# Side-chain changes in a nanobody designed against a core-binding domain protein

The target is a core-binding (CB) domain-containing protein from Actinomycetes.

Target sequence: MQLLNLDKITLGMPGAWAGFLRDWDRTLRAGNYPETTRYNYLLAVAQLARYLGDRGPGGEEGTQDPVNVTKPQIEAFQAWMISSRSASTAVNKHKAMQQFFKWLAVDEGEIDRSPMEHVKQPRTSQKL

Starting nanobody, numbered sequentially rather than by an antibody scheme: EVQLVESGGGVVQPGRSLRLSCAASGFSFDKLNMHWVRQAPGKGLEWIGNIQVVDFTAYNPSLKSLVTISRDDSTNTLYLQMNSLRAEDTAIYYCARGPAFGLNEHNPGKLESWGKGTLVTVSS

All structures and binding outcomes described here are computed predictions, with no measurements behind them.

## A to K at position 100 and F to Y at position 101

In the binder's CDR3, A100 grazes target G12, while F101 rests against target G12, M13, P14, A49 and R50. Relative to the starting design, the variant is predicted to bind worse. It has no reliable pose, and either the longer, charged lysine or the added hydroxyl could be responsible. The starting design remains the current lead.

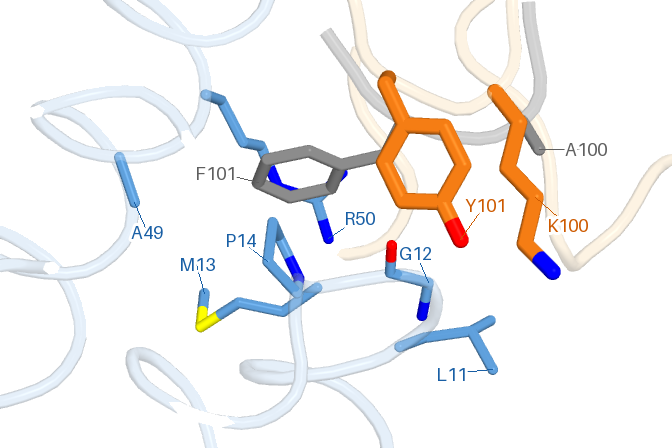
A to K at position 100 and F to Y at position 101, overlaid on the earlier pose, with old side chains gray, new ones orange and target residues, including G12, P14 and R50, blue. In every panel, a dashed line is a polar contact in that particular model; a bond that most other predictions lack is treated as absent in the text.

## K to I at position 31 and T to E at position 57

Binder K31 in CDR1 lies against target L11, and T57 in CDR2 hydrogen-bonds through its backbone to target R85. Changing both is expected to leave complex formation about the same, and neither change is kept. The new contacts are uncertain, although a backbone bond could plausibly survive a different side chain.

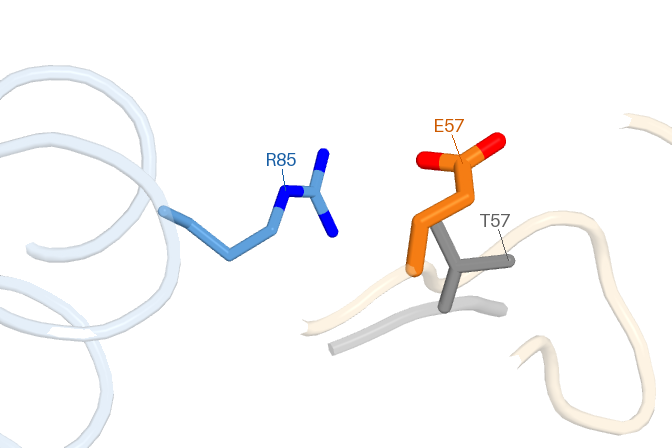
T to E at position 57, beside target R85.

## F to E at position 101 and N to M at position 104

Binder F101 covers the target patch around P14 and A49, while N104 touches target D54 and bonds to it through the backbone. The predicted verdict is reduced binding, so the pair is dropped. No dependable pose emerges. Burying a carboxylate in place of a phenyl ring may be costly, but its effect cannot be separated from that of the methionine.

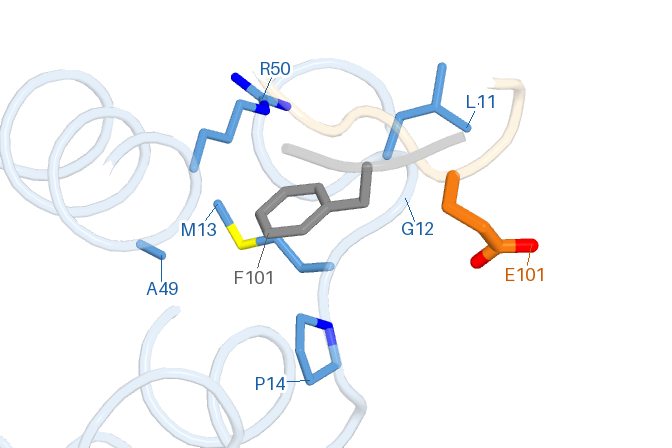
F to E at position 101, near target M13, P14, A49 and R50.

## V to E at position 53

Binder V53 in CDR2 sits against target K8. The modelled effect of this change is weaker target engagement, and valine stays. A salt bridge to the lysine might seem available, but the variant cannot be placed with confidence. Valine may suit the lysine's hydrocarbon stem and nearby target L11 better than a charged group does.

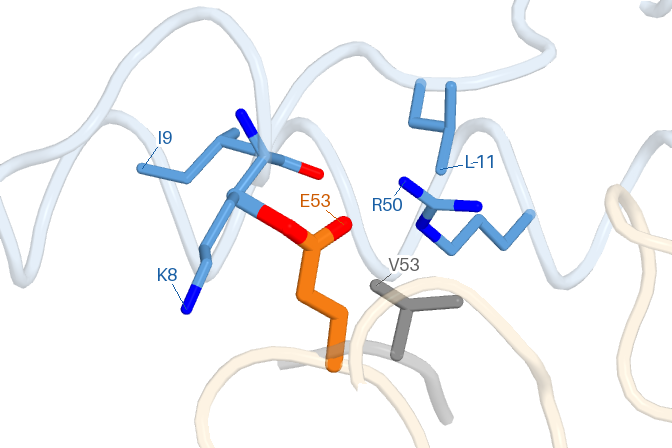
V to E at position 53, near target K8, I9, L11 and R50.

## F to T at position 101 and G to H at position 102

Binder F101 lies across the target's P14 patch, and its neighbor G102 brushes target R50, G53 and D54. Against the target, these changes are predicted to make a worse binder and are discarded. The geometry is unresolved: threonine may cover too little surface, or histidine may crowd the target helix.

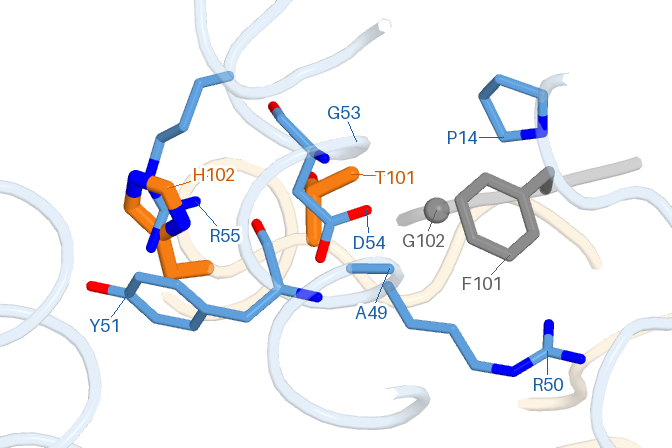
F to T at position 101 and G to H at position 102, overlaid on the earlier pose near target P14, R50, G53 and D54.

## Q to K at position 52 and G to Y at position 102

Binder Q52 only just reaches target Q47 and R50, and G102 skims the target helix around G53. Computationally, the variant binds less favorably than the current lead and is set aside. Without a trustworthy pose, repulsion between lysine and target R50 and a lack of room for tyrosine both remain conjectures.

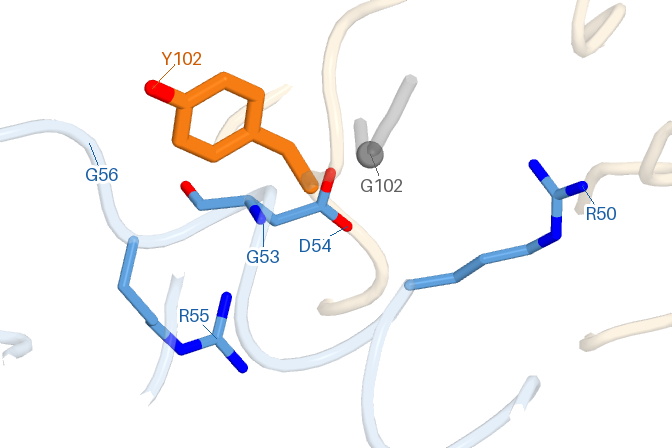
G to Y at position 102, overlaid on the earlier pose near target R50, G53 and D54.

## N to W at position 33 and N to K at position 104

Binder N33 in CDR1 has no persistent target contact, whereas N104 makes a backbone hydrogen bond to target D54. Relative to the current lead, this variant is predicted to bind worse, and both asparagines stay. Lysine near an aspartate looks attractive, but no reliable pose supports that pairing, and the bulky tryptophan could independently disturb the binder's loops.

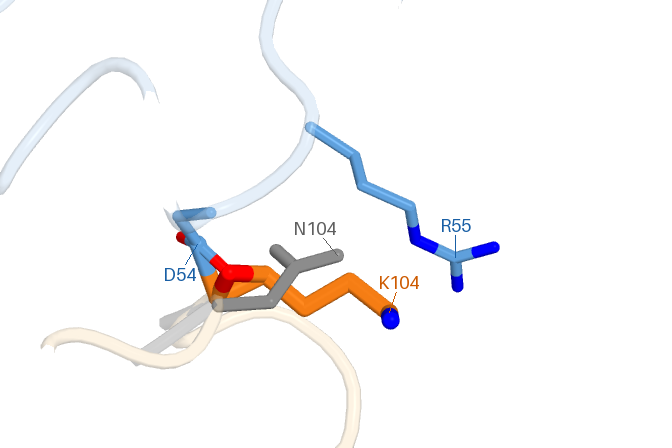
N to K at position 104, beside target D54 and R55.

## L to Y at position 32

Binder L32 in CDR1 makes no consistent contact with the target. The change is predicted to favor complex formation, and the variant becomes the current lead. Y32 makes no consistent contact either, so the contacts do not explain the gain. The ring may help support the neighboring binding loops.

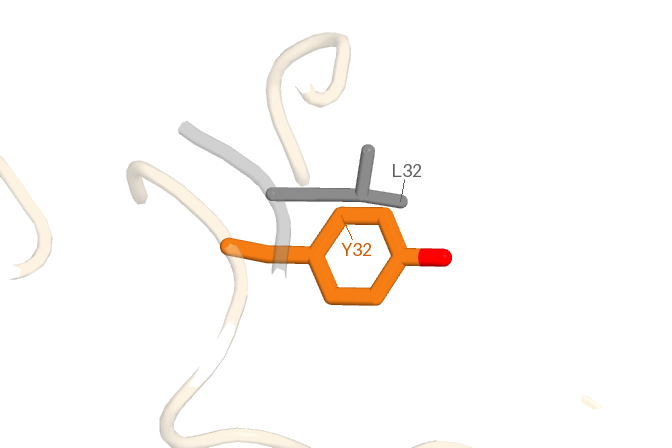
L to Y at position 32, with no target residue close enough to draw.

## V to T at position 54 and A to F at position 58

In CDR2, binder V54 rests on target K8, I9 and L43, with a backbone hydrogen bond to target Y39. Binder A58 touches target W80. The computed verdict is greatly improved binding, and both changes enter the current lead.

T54 keeps valine's packing partners without the hydrogen bond, while F58 reaches target Q47 and M81 as well as W80. Elsewhere, binder Y59 loses its backbone-to-backbone bond with target S84, and binder L103 stops packing against target D54. Burying a ring against tryptophan and methionine plausibly outweighs these losses, although neither change is tested alone.

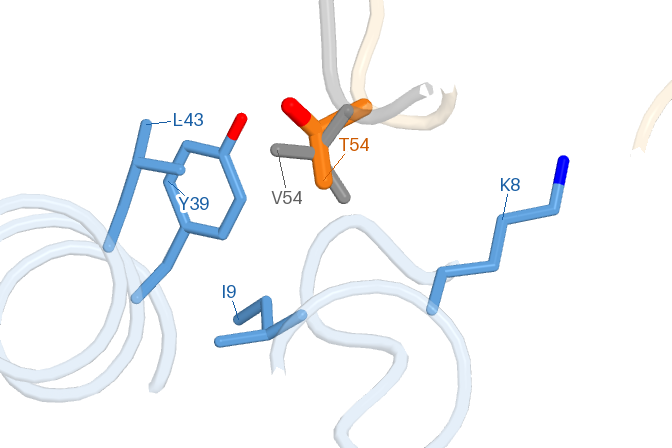
V to T at position 54, among target K8, I9, Y39 and L43.

## F to H at position 56 and F to Y at position 58

Binder F56 lies against target Q47, R85 and K93, and F58 against target Q47, W80 and M81. The predicted effect on target engagement is a large reduction, so both phenylalanines stay. No convincing pose is found. Both replacements add polar atoms to rings, which may be unfavorable where those rings are shielded from water.

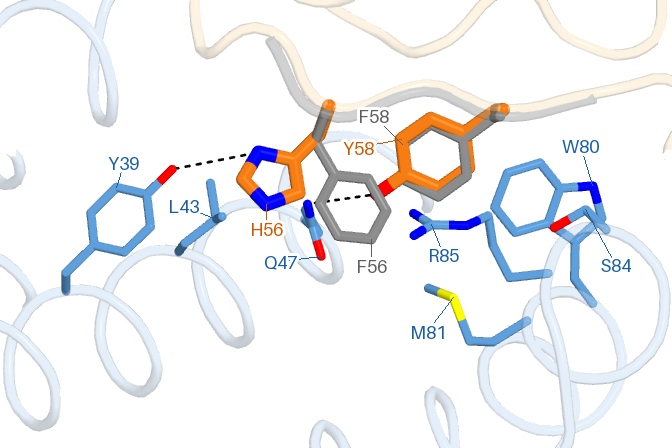
F to H at position 56 and F to Y at position 58, near target Q47, W80, M81 and R85.

## T to A at position 57 and L to G at position 103

Binder T57 bonds through its backbone to target R85. Binder L103 leans on target R50 and Y51, with a backbone bond to target D54. Against the target, the two changes make for a predicted better binder, and both pass into the current lead.

A57 preserves the backbone bond, while G103 only grazes target G53 and D54. Binder Y59 gains packing against target R85, and binder E105 loses its packing against target W80. These contacts do not readily explain the gain. Glycine may relieve strain in CDR3, or alanine may let CDR2 settle closer.

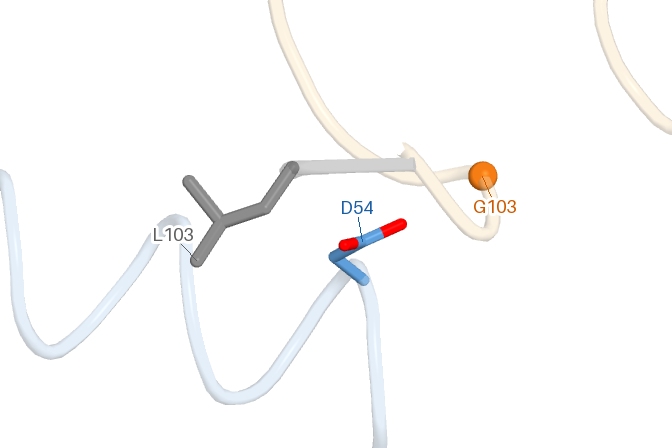
L to G at position 103 beside target D54, with the earlier binder overlaid on the variant's pose.

## Q to N at position 52 and F to L at position 101

Binder Q52 lightly touches target Q47 and R50, while F101 now spans target G12, M13, P14, A49, R50 and G53. Computationally, the variant binds far less favorably than the current lead and is dropped. Its placement is uncertain. Leucine may be a poor substitute for a flat ring despite being hydrophobic, though shortening residue 52 could also contribute.

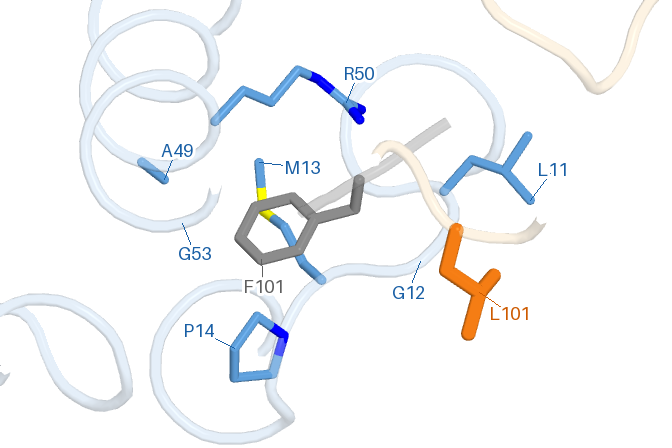
F to L at position 101, overlaid on the earlier pose near target G12, P14, A49 and R50.

## F to Y at position 56 and F to K at position 101

Binder F56 nestles among target Q47, M81, R85 and K93, and F101 bridges the target's P14 loop and R50 helix. Relative to the current lead, this variant is expected to bind far worse and is not kept.

Y56 contacts target L43, Q47 and R85 but no longer M81 or K93, and K101 merely brushes target G12. Binder N104 gains contact with target Y51, but binder Y59 loses contacts with target S84 and R85, as does binder P61 with target W80. Vacating the patch under residue 101 is a likely cost, though the altered ring at 56 may share the blame.

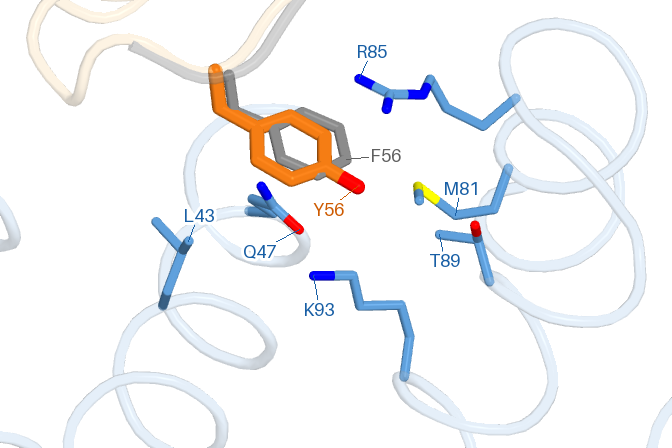
F to Y at position 56, among target L43, Q47, M81, R85 and K93.

## Q to D at position 52 and T to Q at position 54

Binder Q52 sits at the edge of target Q47 and R50, and T54 rests on target I9 and L43. The pair is predicted to disfavor complex formation, leaving the current lead in place.

Binder D52 grazes only target Q47, while Q54 adds target K8 to its packing partners. A backbone bond appears between binder V53 and target K8, but another disappears between binder A100 and target R50. The added CDR2 contacts may come at the expense of CDR3 anchoring.

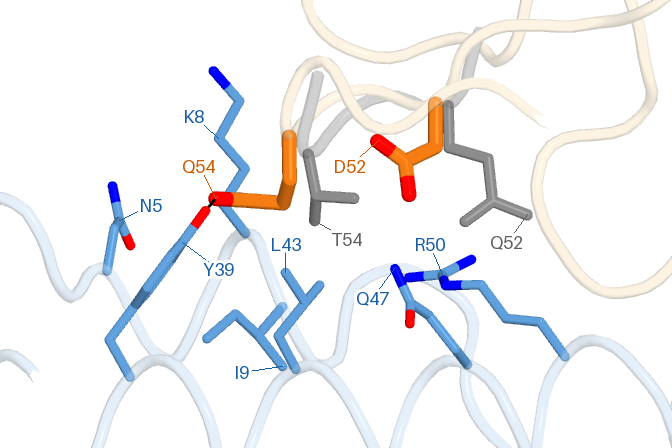
Q to D at position 52 and T to Q at position 54, near target K8, I9, L43, Q47 and R50.

## F to L at position 56

Binder F56 occupies the space between target Q47, M81, R85 and K93. The predicted verdict on this single change is sharply reduced binding, and phenylalanine stays.

L56 retains target Q47 and R85 but loses M81 and K93. Nearby, binder T54 gains a hydrogen bond to target Q47, binder F58 replaces Y59 against target R85, Y59 bonds differently to target S84, and binder P61 leaves target W80. The phenyl ring probably supplies reach and a flat face for the methionine and the long basic side chains, which leucine cannot match.

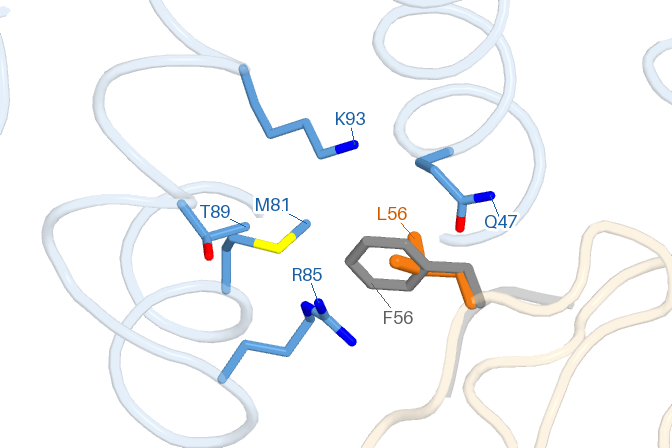
F to L at position 56, among target Q47, M81, R85 and K93.

## The final design and what the target asks of a binder

The best design carries L to Y at position 32, V to T at position 54, T to A at position 57, A to F at position 58 and L to G at position 103. It is predicted to bind far better than the starting nanobody, with a confidently modelled interface.

Final sequence: EVQLVESGGGVVQPGRSLRLSCAASGFSFDKYNMHWVRQAPGKGLEWIGNIQVTDFAFYNPSLKSLVTISRDDSTNTLYLQMNSLRAEDTAIYYCARGPAFGGNEHNPGKLESWGKGTLVTVSS

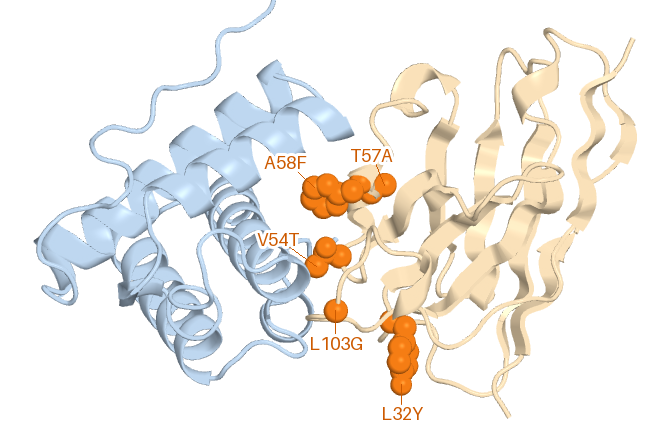
The whole final complex, with the target pale blue, the binder pale orange and side chains that differ from the start as orange spheres.

The predictions favor phenylalanine at binder position 56, between target Q47, M81, R85 and K93; at 58, against target W80 and M81; and at 101, between the target's P14 loop and R50 helix. Of these, only position 56 is tested in isolation. F58 arrives together with T54, which rests on target I9 and L43, and every variant replacing F101 is predicted to fare worse but also carries a second change.

Hydrogen bonds surround these rings. The binder backbone at A57, Y59 and A100 engages target R85, S84 and R50, respectively, and at N104 and E105 engages target D54. Binder H106 bonds to target R55, and framework K64 to the target backbone around S83. The predictions also favor tyrosine at binder position 32, apparently indirectly, and the small pair A57 and G103.

They argue against leucine at binder position 56, glutamate at 53 and, less directly, more polar rings at the phenylalanine sites, bulk at 102 or replacement of Q52 and N104. An opposite charge nearby on the target is not, in these predictions, sufficient reason to introduce a charged side chain.